Side-chain changes in a minibinder against S-adenosylmethionine decarboxylase

The target was the S-adenosylmethionine decarboxylase proenzyme of a Candidatus Bathyarchaeota archaeon, the precursor of an enzyme in polyamine synthesis. The site was a beta strand near the end of the chain shown, with a neighbouring helix and loops. The structures and binding changes here all came from computer modelling, and none was measured.

Target sequence: MRLGIHIVADLLLCQGDALKDDALIEKTLKKAAEEAGLQVIGVTTHRFEPYGVSSVLLIKESHISVHTWPEYGFAALDIFVCGGDPAKALKVIEEAFKPKQTTVIKIERGVDIEGRASA

Starting binder, 94 residues: SGNRPVKFAIEIEEEGGIYKPAVLILKPGIEIEQRNELSKEELEEFLEMVEEAVEDYAEEHGVEVKLEYESPSYITAVMPEELAHIIKEILRNF

Structure prediction before any mutation:
Amino acid sequence: MRLGIHIVADLLLCQGDALKDDALIEKTLKKAAEEAGLQVIGVTTHRFEPYGVSSVLLIKESHISVHTWPEYGFAALDIFVCGGDPAKALKVIEEAFKPKQTTVIKIERGVDIEGRASA
Amino acid sequence: SGNRPVKFAIEIEEEGGIYKPAVLILKPGIEIEQRNELSKEELEEFLEMVEEAVEDYAEEHGVEVKLEYESPSYITAVMPEELAHIIKEILRNF
């Protein structure tokens, strides 16, 4: 049994202007959460000089975050969920950012914790 | 360590003349995936490079690695983790 799934993804050679558009990025993360069946609680977004964006979406008992480097066409994603389907969230974000290449690592979290608590 | 066997796959989707290979490396509790978008010619080159990498690695390290061509779009293997990452990087750098 596992308590959560963590997707870590690098989106490379992203097309267009999405990675410097903080409003679009927030909208994209909210849509990704909705499509994955996740409840959004809040969001914090910060713009860096000259163009990078960080956005962290708080979800019931989890989160989705993105950090962008528009100058490289690069976005780093974290999708950590205790329920729902994080692959659907990743798909929505990929559709918005249009990377040519994606590297994804999917990590199971809290494996076999229940057995330790019962000892 | 890096020489432990891992499950490996290449899955290839095609959409409108664009090929979308994915290299998958499967370990307990961890799944690693590298995707790219390639032309047909680039895909053929990638697959040729995969076969060469497997042959070269097997010869150099004295190990046997067998690629199972389940279909033209689905290749599987069990291989040393180091070789799986070499192939992943070949796709990443296309």

The binder laid its third strand alongside the target's. Backbone hydrogen bonds joined binder Gly29, Glu31, Glu33 and Arg35 to target Glu108, Lys106, Val104 and Thr102, respectively. Each round tested a substitution in the parent, meaning the best design up to that point.

In round 1, the binder carrying E37W was predicted to match the parent in binding. Glu37, in the loop after the third strand, had a hydrogen bond from its backbone to target Lys100. Tryptophan kept it, added a bond between the two backbones and rested against the lysine. The extra contact brought no clear benefit, so Glu37 stayed.

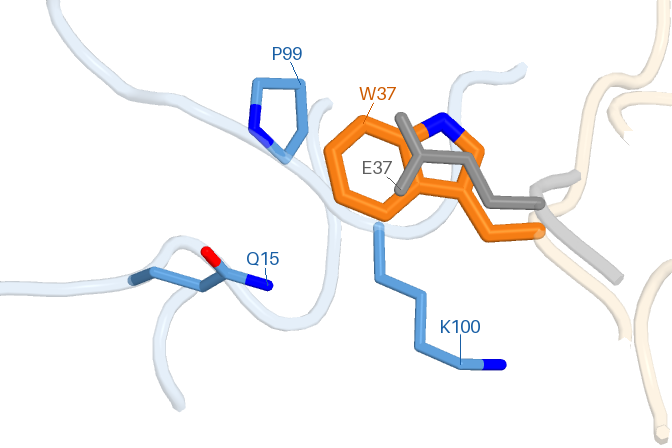
E37W near target Pro99 and Lys100, with the old side chain gray, the new one orange and target residues blue. Throughout, dashed lines are the polar contacts of just the one model drawn; the text goes by what most predictions agree on, which may be fewer bonds.

The modelled grip of the I32M variant neither tightened nor loosened. Both side chains lay against target Ile105, so flexible methionine apparently served as well as branched isoleucine. Elsewhere, binder Glu37 gained contact with target Lys100, while binder Gln34 lost its hydrogen bond to the target Thr102 backbone. The parent was unchanged.

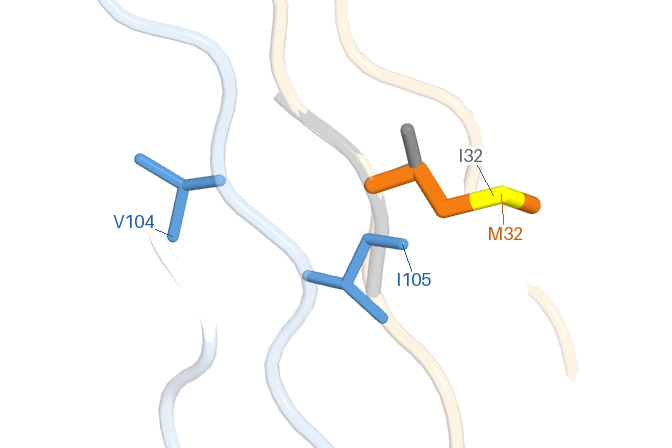
I32M beside target Val104 and Ile105.

With E33R, the binder was predicted to hold the target more firmly. This strand position kept its backbone bond to target Val104. Binder Glu37 traded its earlier hydrogen bond to target Lys100 for a backbone pairing and close packing, and binder Asn36 lost its bond to that lysine. Similar Glu37 gains had not helped I32M, so the charge reversal may have mattered, though no new salt bridge appeared. E33R became the parent.

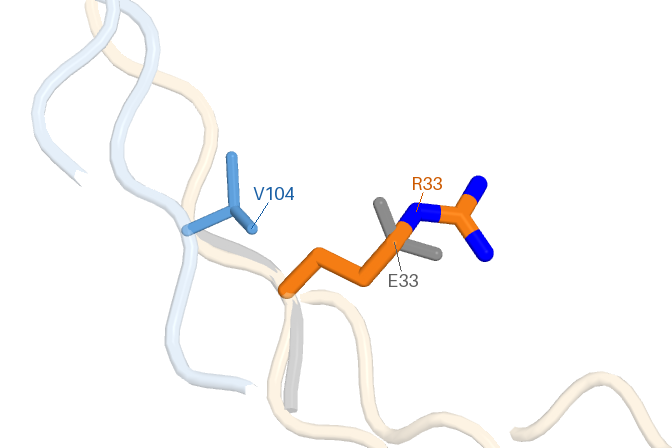
E33R opposite target Val104.

Next came N36Y, which was computed to underperform the new parent. At the end of the binder strand, tyrosine leaned on target Gln101 as asparagine had. However, binder Gln34 lost its hydrogen bonds to target Thr102 and Thr103 and its packing against the latter. The large ring may have disturbed the local fit, and it was dropped.

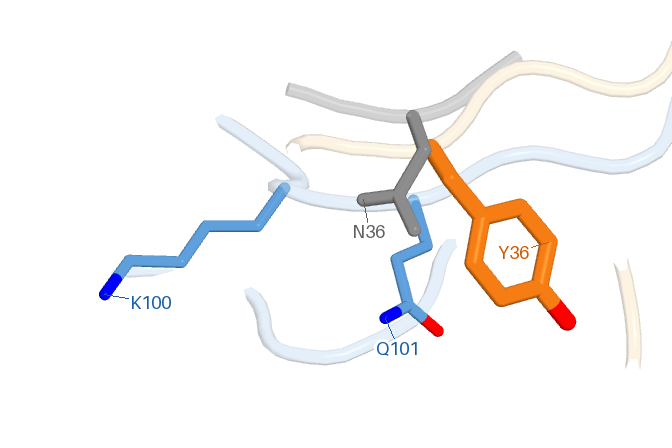
N36Y near target Lys100 and Gln101.

For P28G, the predicted grip loosened. Neither residue at this binder loop position touched the target consistently, so contacts did not explain the loss. Proline restricts the backbone whereas glycine frees it, and Pro28 may have steadied its neighbour Gly29 for bonding to target Glu108. The proline was retained.

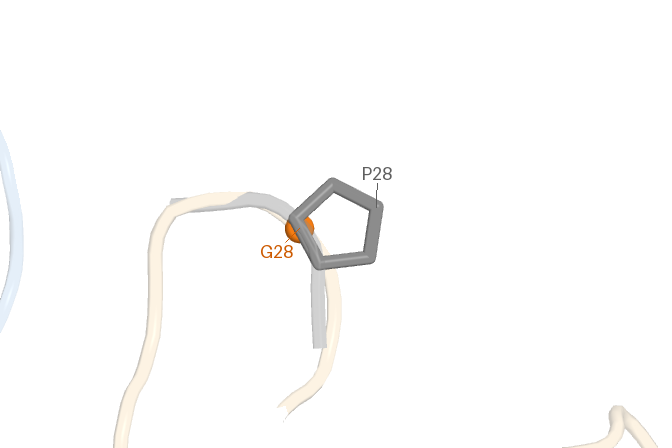
P28G, with no target residue close enough to draw.

With F94K, the binder held the target about as firmly in the model. Neither the aromatic ring nor the charged lysine at the binder's C-terminus made lasting target contact. Binder Arg35 picked up a hydrogen bond to the target Pro99 backbone, but the substitution was not carried forward.

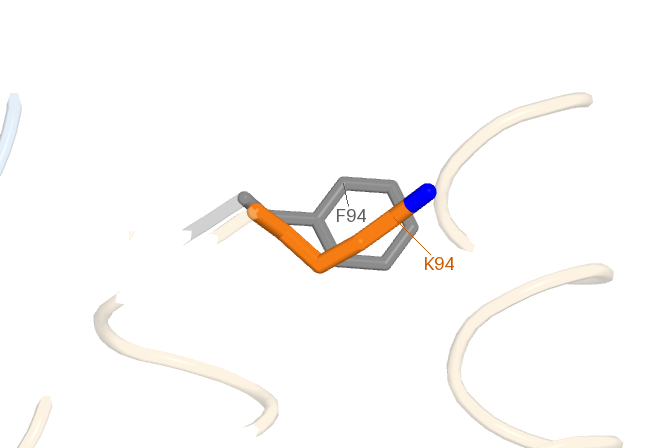
F94K, with no target residue within drawing range.

The R35Y variant was expected to bind less well than the parent. Tyrosine preserved the strand's backbone bond to target Thr102 but could not replace arginine's salt bridge to target Glu94. Binder Glu37 also stopped resting against target Lys100. The lost charge, the rigid ring or both could have been responsible, and Arg35 stayed.

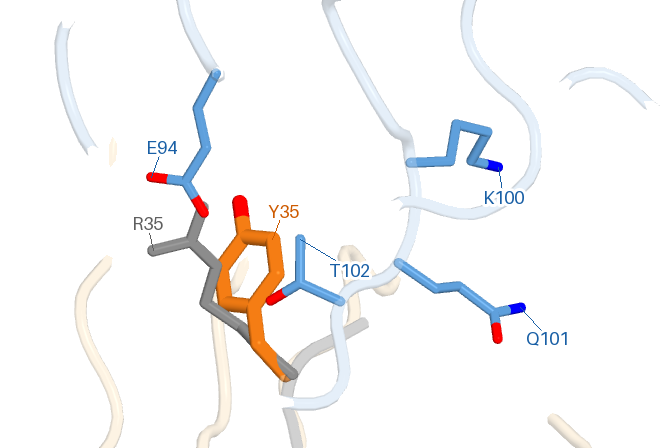
R35Y among target Glu94, Lys100, Gln101 and Thr102.

N36S left the computed grip about where it was. Where asparagine had nestled against target Gln101, the shorter serine only grazed it and Lys100, and binder Gln34 lost its packing against target Thr103. A small polar residue seemed tolerable despite the thinner contact. The parent stood.

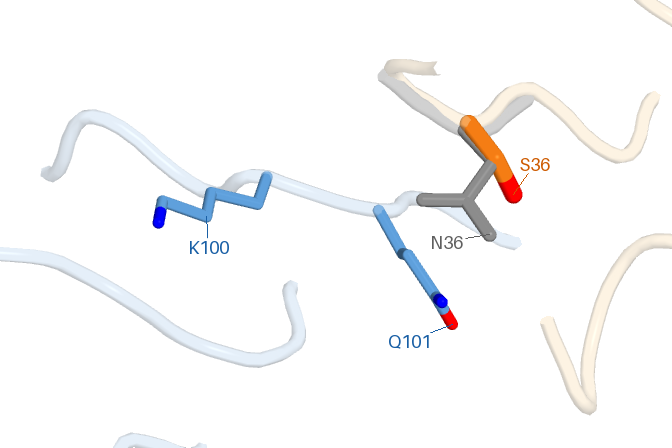
N36S near target Lys100 and Gln101.

With Q34L, the predicted hold was just as firm. The strand's glutamine had hydrogen bonded to the target Thr102 backbone and to Thr103, and had also lain against Thr103. Leucine, with no polar side-chain group, merely brushed both. Binder Arg35 gained a bond to the target Pro99 backbone, which may have compensated. Leucine was not adopted.

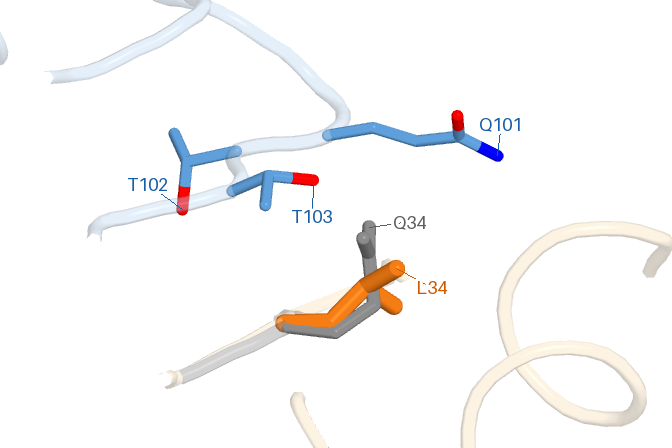
Q34L facing target Gln101, Thr102 and Thr103.

Q34F, at the same position, also matched the parent in predicted binding. The ring gave up glutamine's hydrogen bonds and spread across target Gln101, Thr102 and Thr103. Binder Arg35 bonded to the target Pro99 backbone, and binder Asn36 to target Gln101. Packing and new polar contacts apparently balanced what was lost, and Gln34 remained.

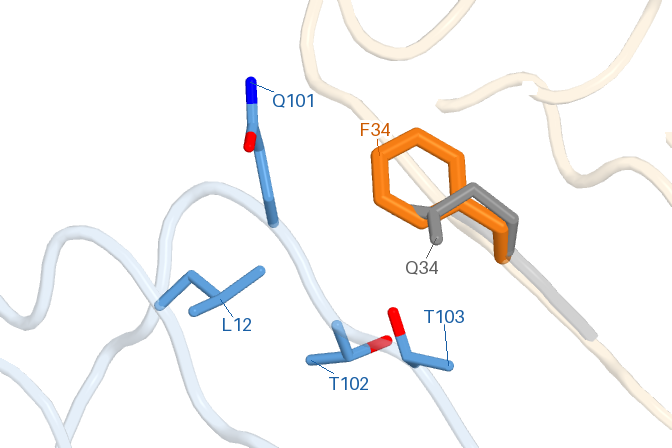
Q34F with target Leu12, Gln101, Thr102 and Thr103.

The grip of the R33F variant slackened in the model. Phenylalanine kept the backbone bond to target Val104 and added hydrophobic contact with it, while binder Gln34 lost its bond to the target Thr102 backbone. That bond had been expendable in other rounds, so the removal of arginine's long, positive side chain was a likelier cause. Arg33 was kept.

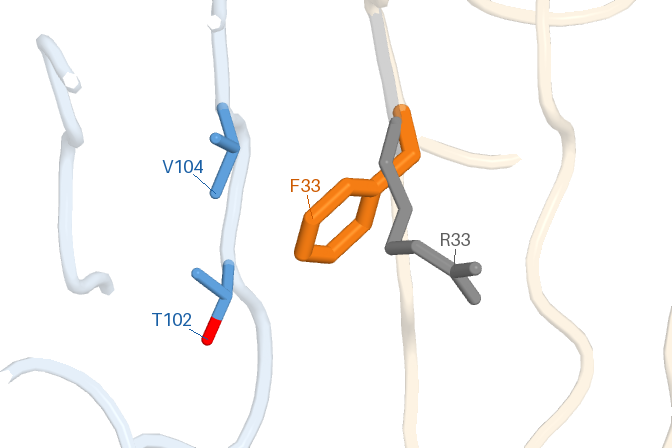
R33F beside target Thr102 and Val104.

With I32L, the binder was computed to hold on just as well. Leucine sat against target Ile105 as isoleucine had, and no other contact changed. Together with the methionine result, this suggested that the spot accepted medium-sized hydrophobic side chains of several shapes. The parent kept Ile32.

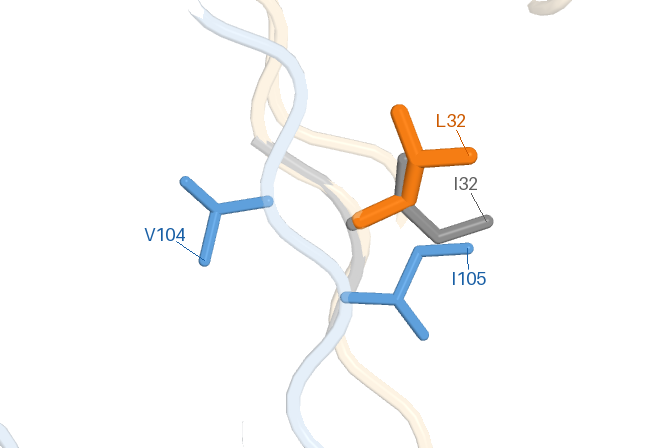
I32L next to target Val104 and Ile105.

The binder carrying R35N was predicted to equal the parent. Asparagine lost the salt bridge to target Glu94, kept the backbone pairing with target Thr102 and added another hydrogen bond to that threonine. The salt bridge therefore looked replaceable, and tyrosine's problem may have been its bulk or its failure to supply a substitute bond. Arg35 remained.

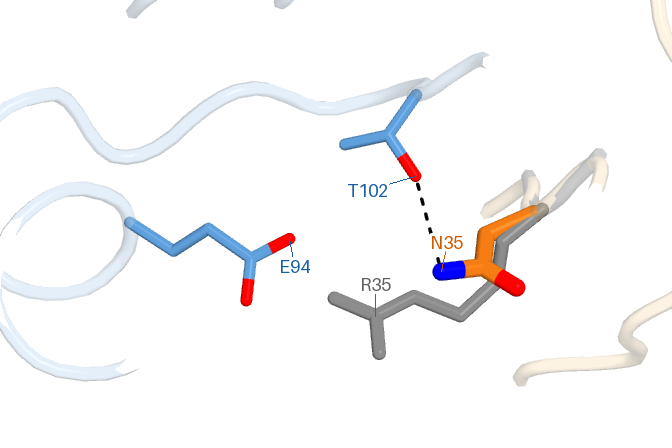
R35N near target Glu94 and Thr102.

R92E neither strengthened nor weakened the predicted grip. This position, in the binder's second helix, hydrogen bonded to target Gln101 through its backbone, and glutamate did so too. That probably explained why reversing the charge mattered so little. The parent did not change.

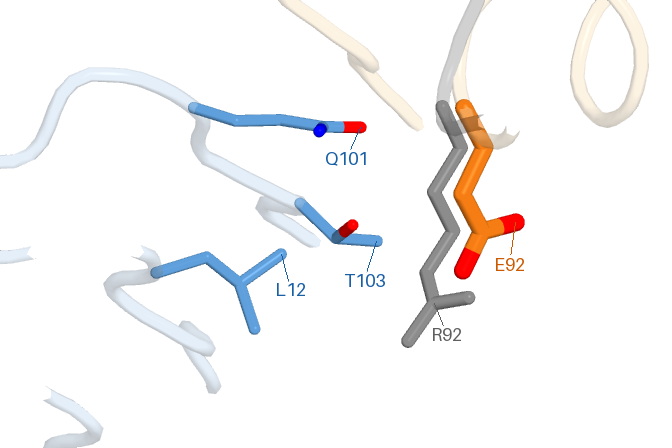
R92E near target Leu12, Gln101 and Thr103.

With R92T, the modelled hold was again about as firm. The backbone bond to target Gln101 survived with a short, branched, neutral side chain, suggesting that arginine's length was as dispensable as its charge. Threonine was not carried forward.

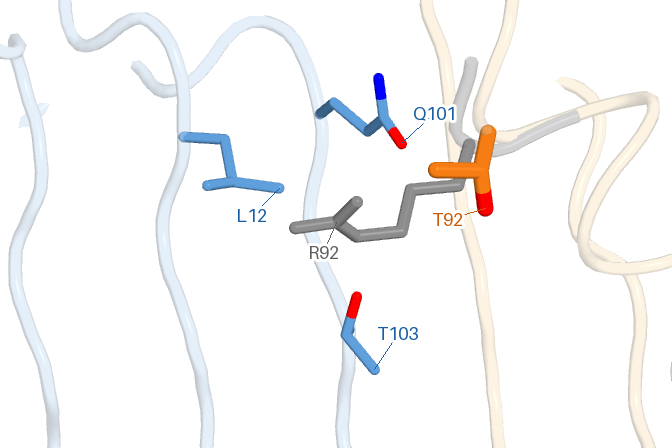
R92T near target Leu12, Gln101 and Thr103.

N36H was predicted to outperform the parent. Histidine lay against target Gln101, as asparagine had, so the contacts alone did not explain the gain. Its compact polar ring may have filled the space better than asparagine or serine without the disturbance seen with tyrosine. The design carrying E33R+N36H became the parent.

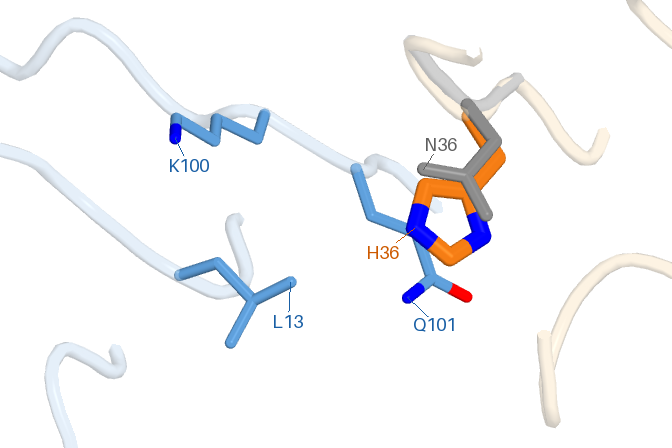
N36H among target Leu13, Lys100 and Gln101.

The computed grip of the H85R variant was essentially unchanged. The position lay in the binder's second helix, and even the longer, positively charged arginine found no stable partner on the target. His85 stayed.

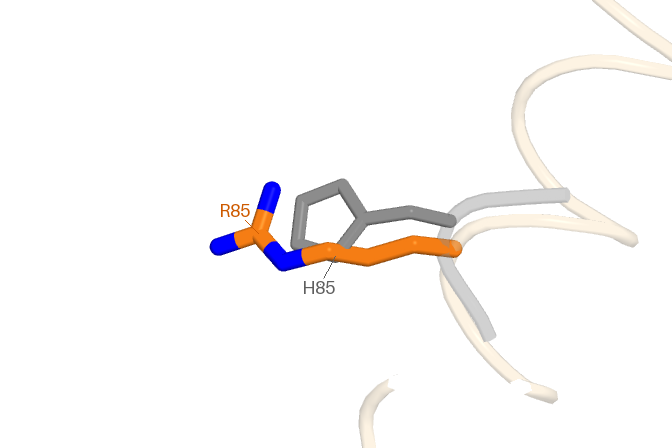
H85R, with no target residue near enough to show.

With R92P, the binder was predicted to hold the target far less firmly. The backbone bond to target Gln101 vanished, leaving only a glancing contact. Binder Gln34 also lost its bonds to target Gln101 and the Thr102 backbone, and its packing against Thr103. Proline lacks a backbone NH and tends to distort helices, so it probably upset a geometry that arginine, glutamate and threonine all supported. It was discarded.

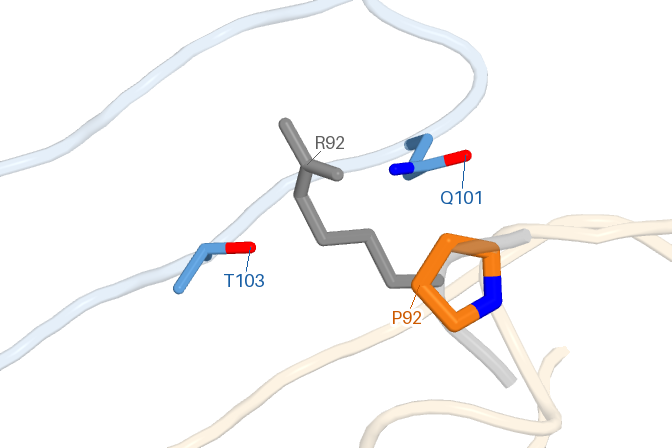
R92P beside target Gln101 and Thr103.

The best design overall was E33R+N36H. It was predicted to bind far better than the starting binder, with a confidently modelled interface.

Final sequence: SGNRPVKFAIEIEEEGGIYKPAVLILKPGIEIRQRHELSKEELEEFLEMVEEAVEDYAEEHGVEVKLEYESPSYITAVMPEELAHIIKEILRNF

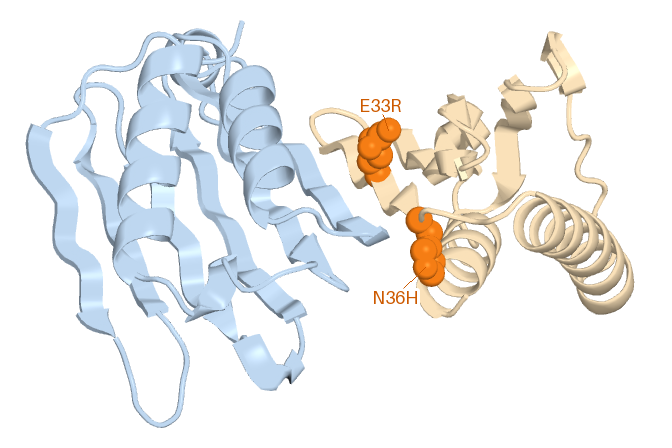
The final complex, with the target pale blue, the binder pale orange and the side chains that differ from the start as orange spheres.

For this target, the predictions favored a binder strand paired along target Lys100 to Glu108, anchored by backbone bonds from binder positions 29, 31, 33, 35 and 37. On that framework, they preferred arginine to glutamate or phenylalanine at 33, and histidine at 36, beside target Gln101. Position 32 suited a medium hydrophobic side chain against target Ile105. Position 34 accepted glutamine, leucine or phenylalanine. Position 35 took arginine or asparagine, and its salt bridge to target Glu94 was no longer a steady feature of the final model. Binder position 92 appeared to need an intact backbone bond to target Gln101 more than any particular charge, while the substitutions tried at binder positions 37, 85 and 94 made little difference.

The predictions argued against large aromatic rings at binder positions 33, 35 and 36, glycine in place of Pro28, and especially proline at 92. Extra contacts alone did not reliably improve predicted binding. The models favored preserving the backbone pairing and tuning the polar side chains along it.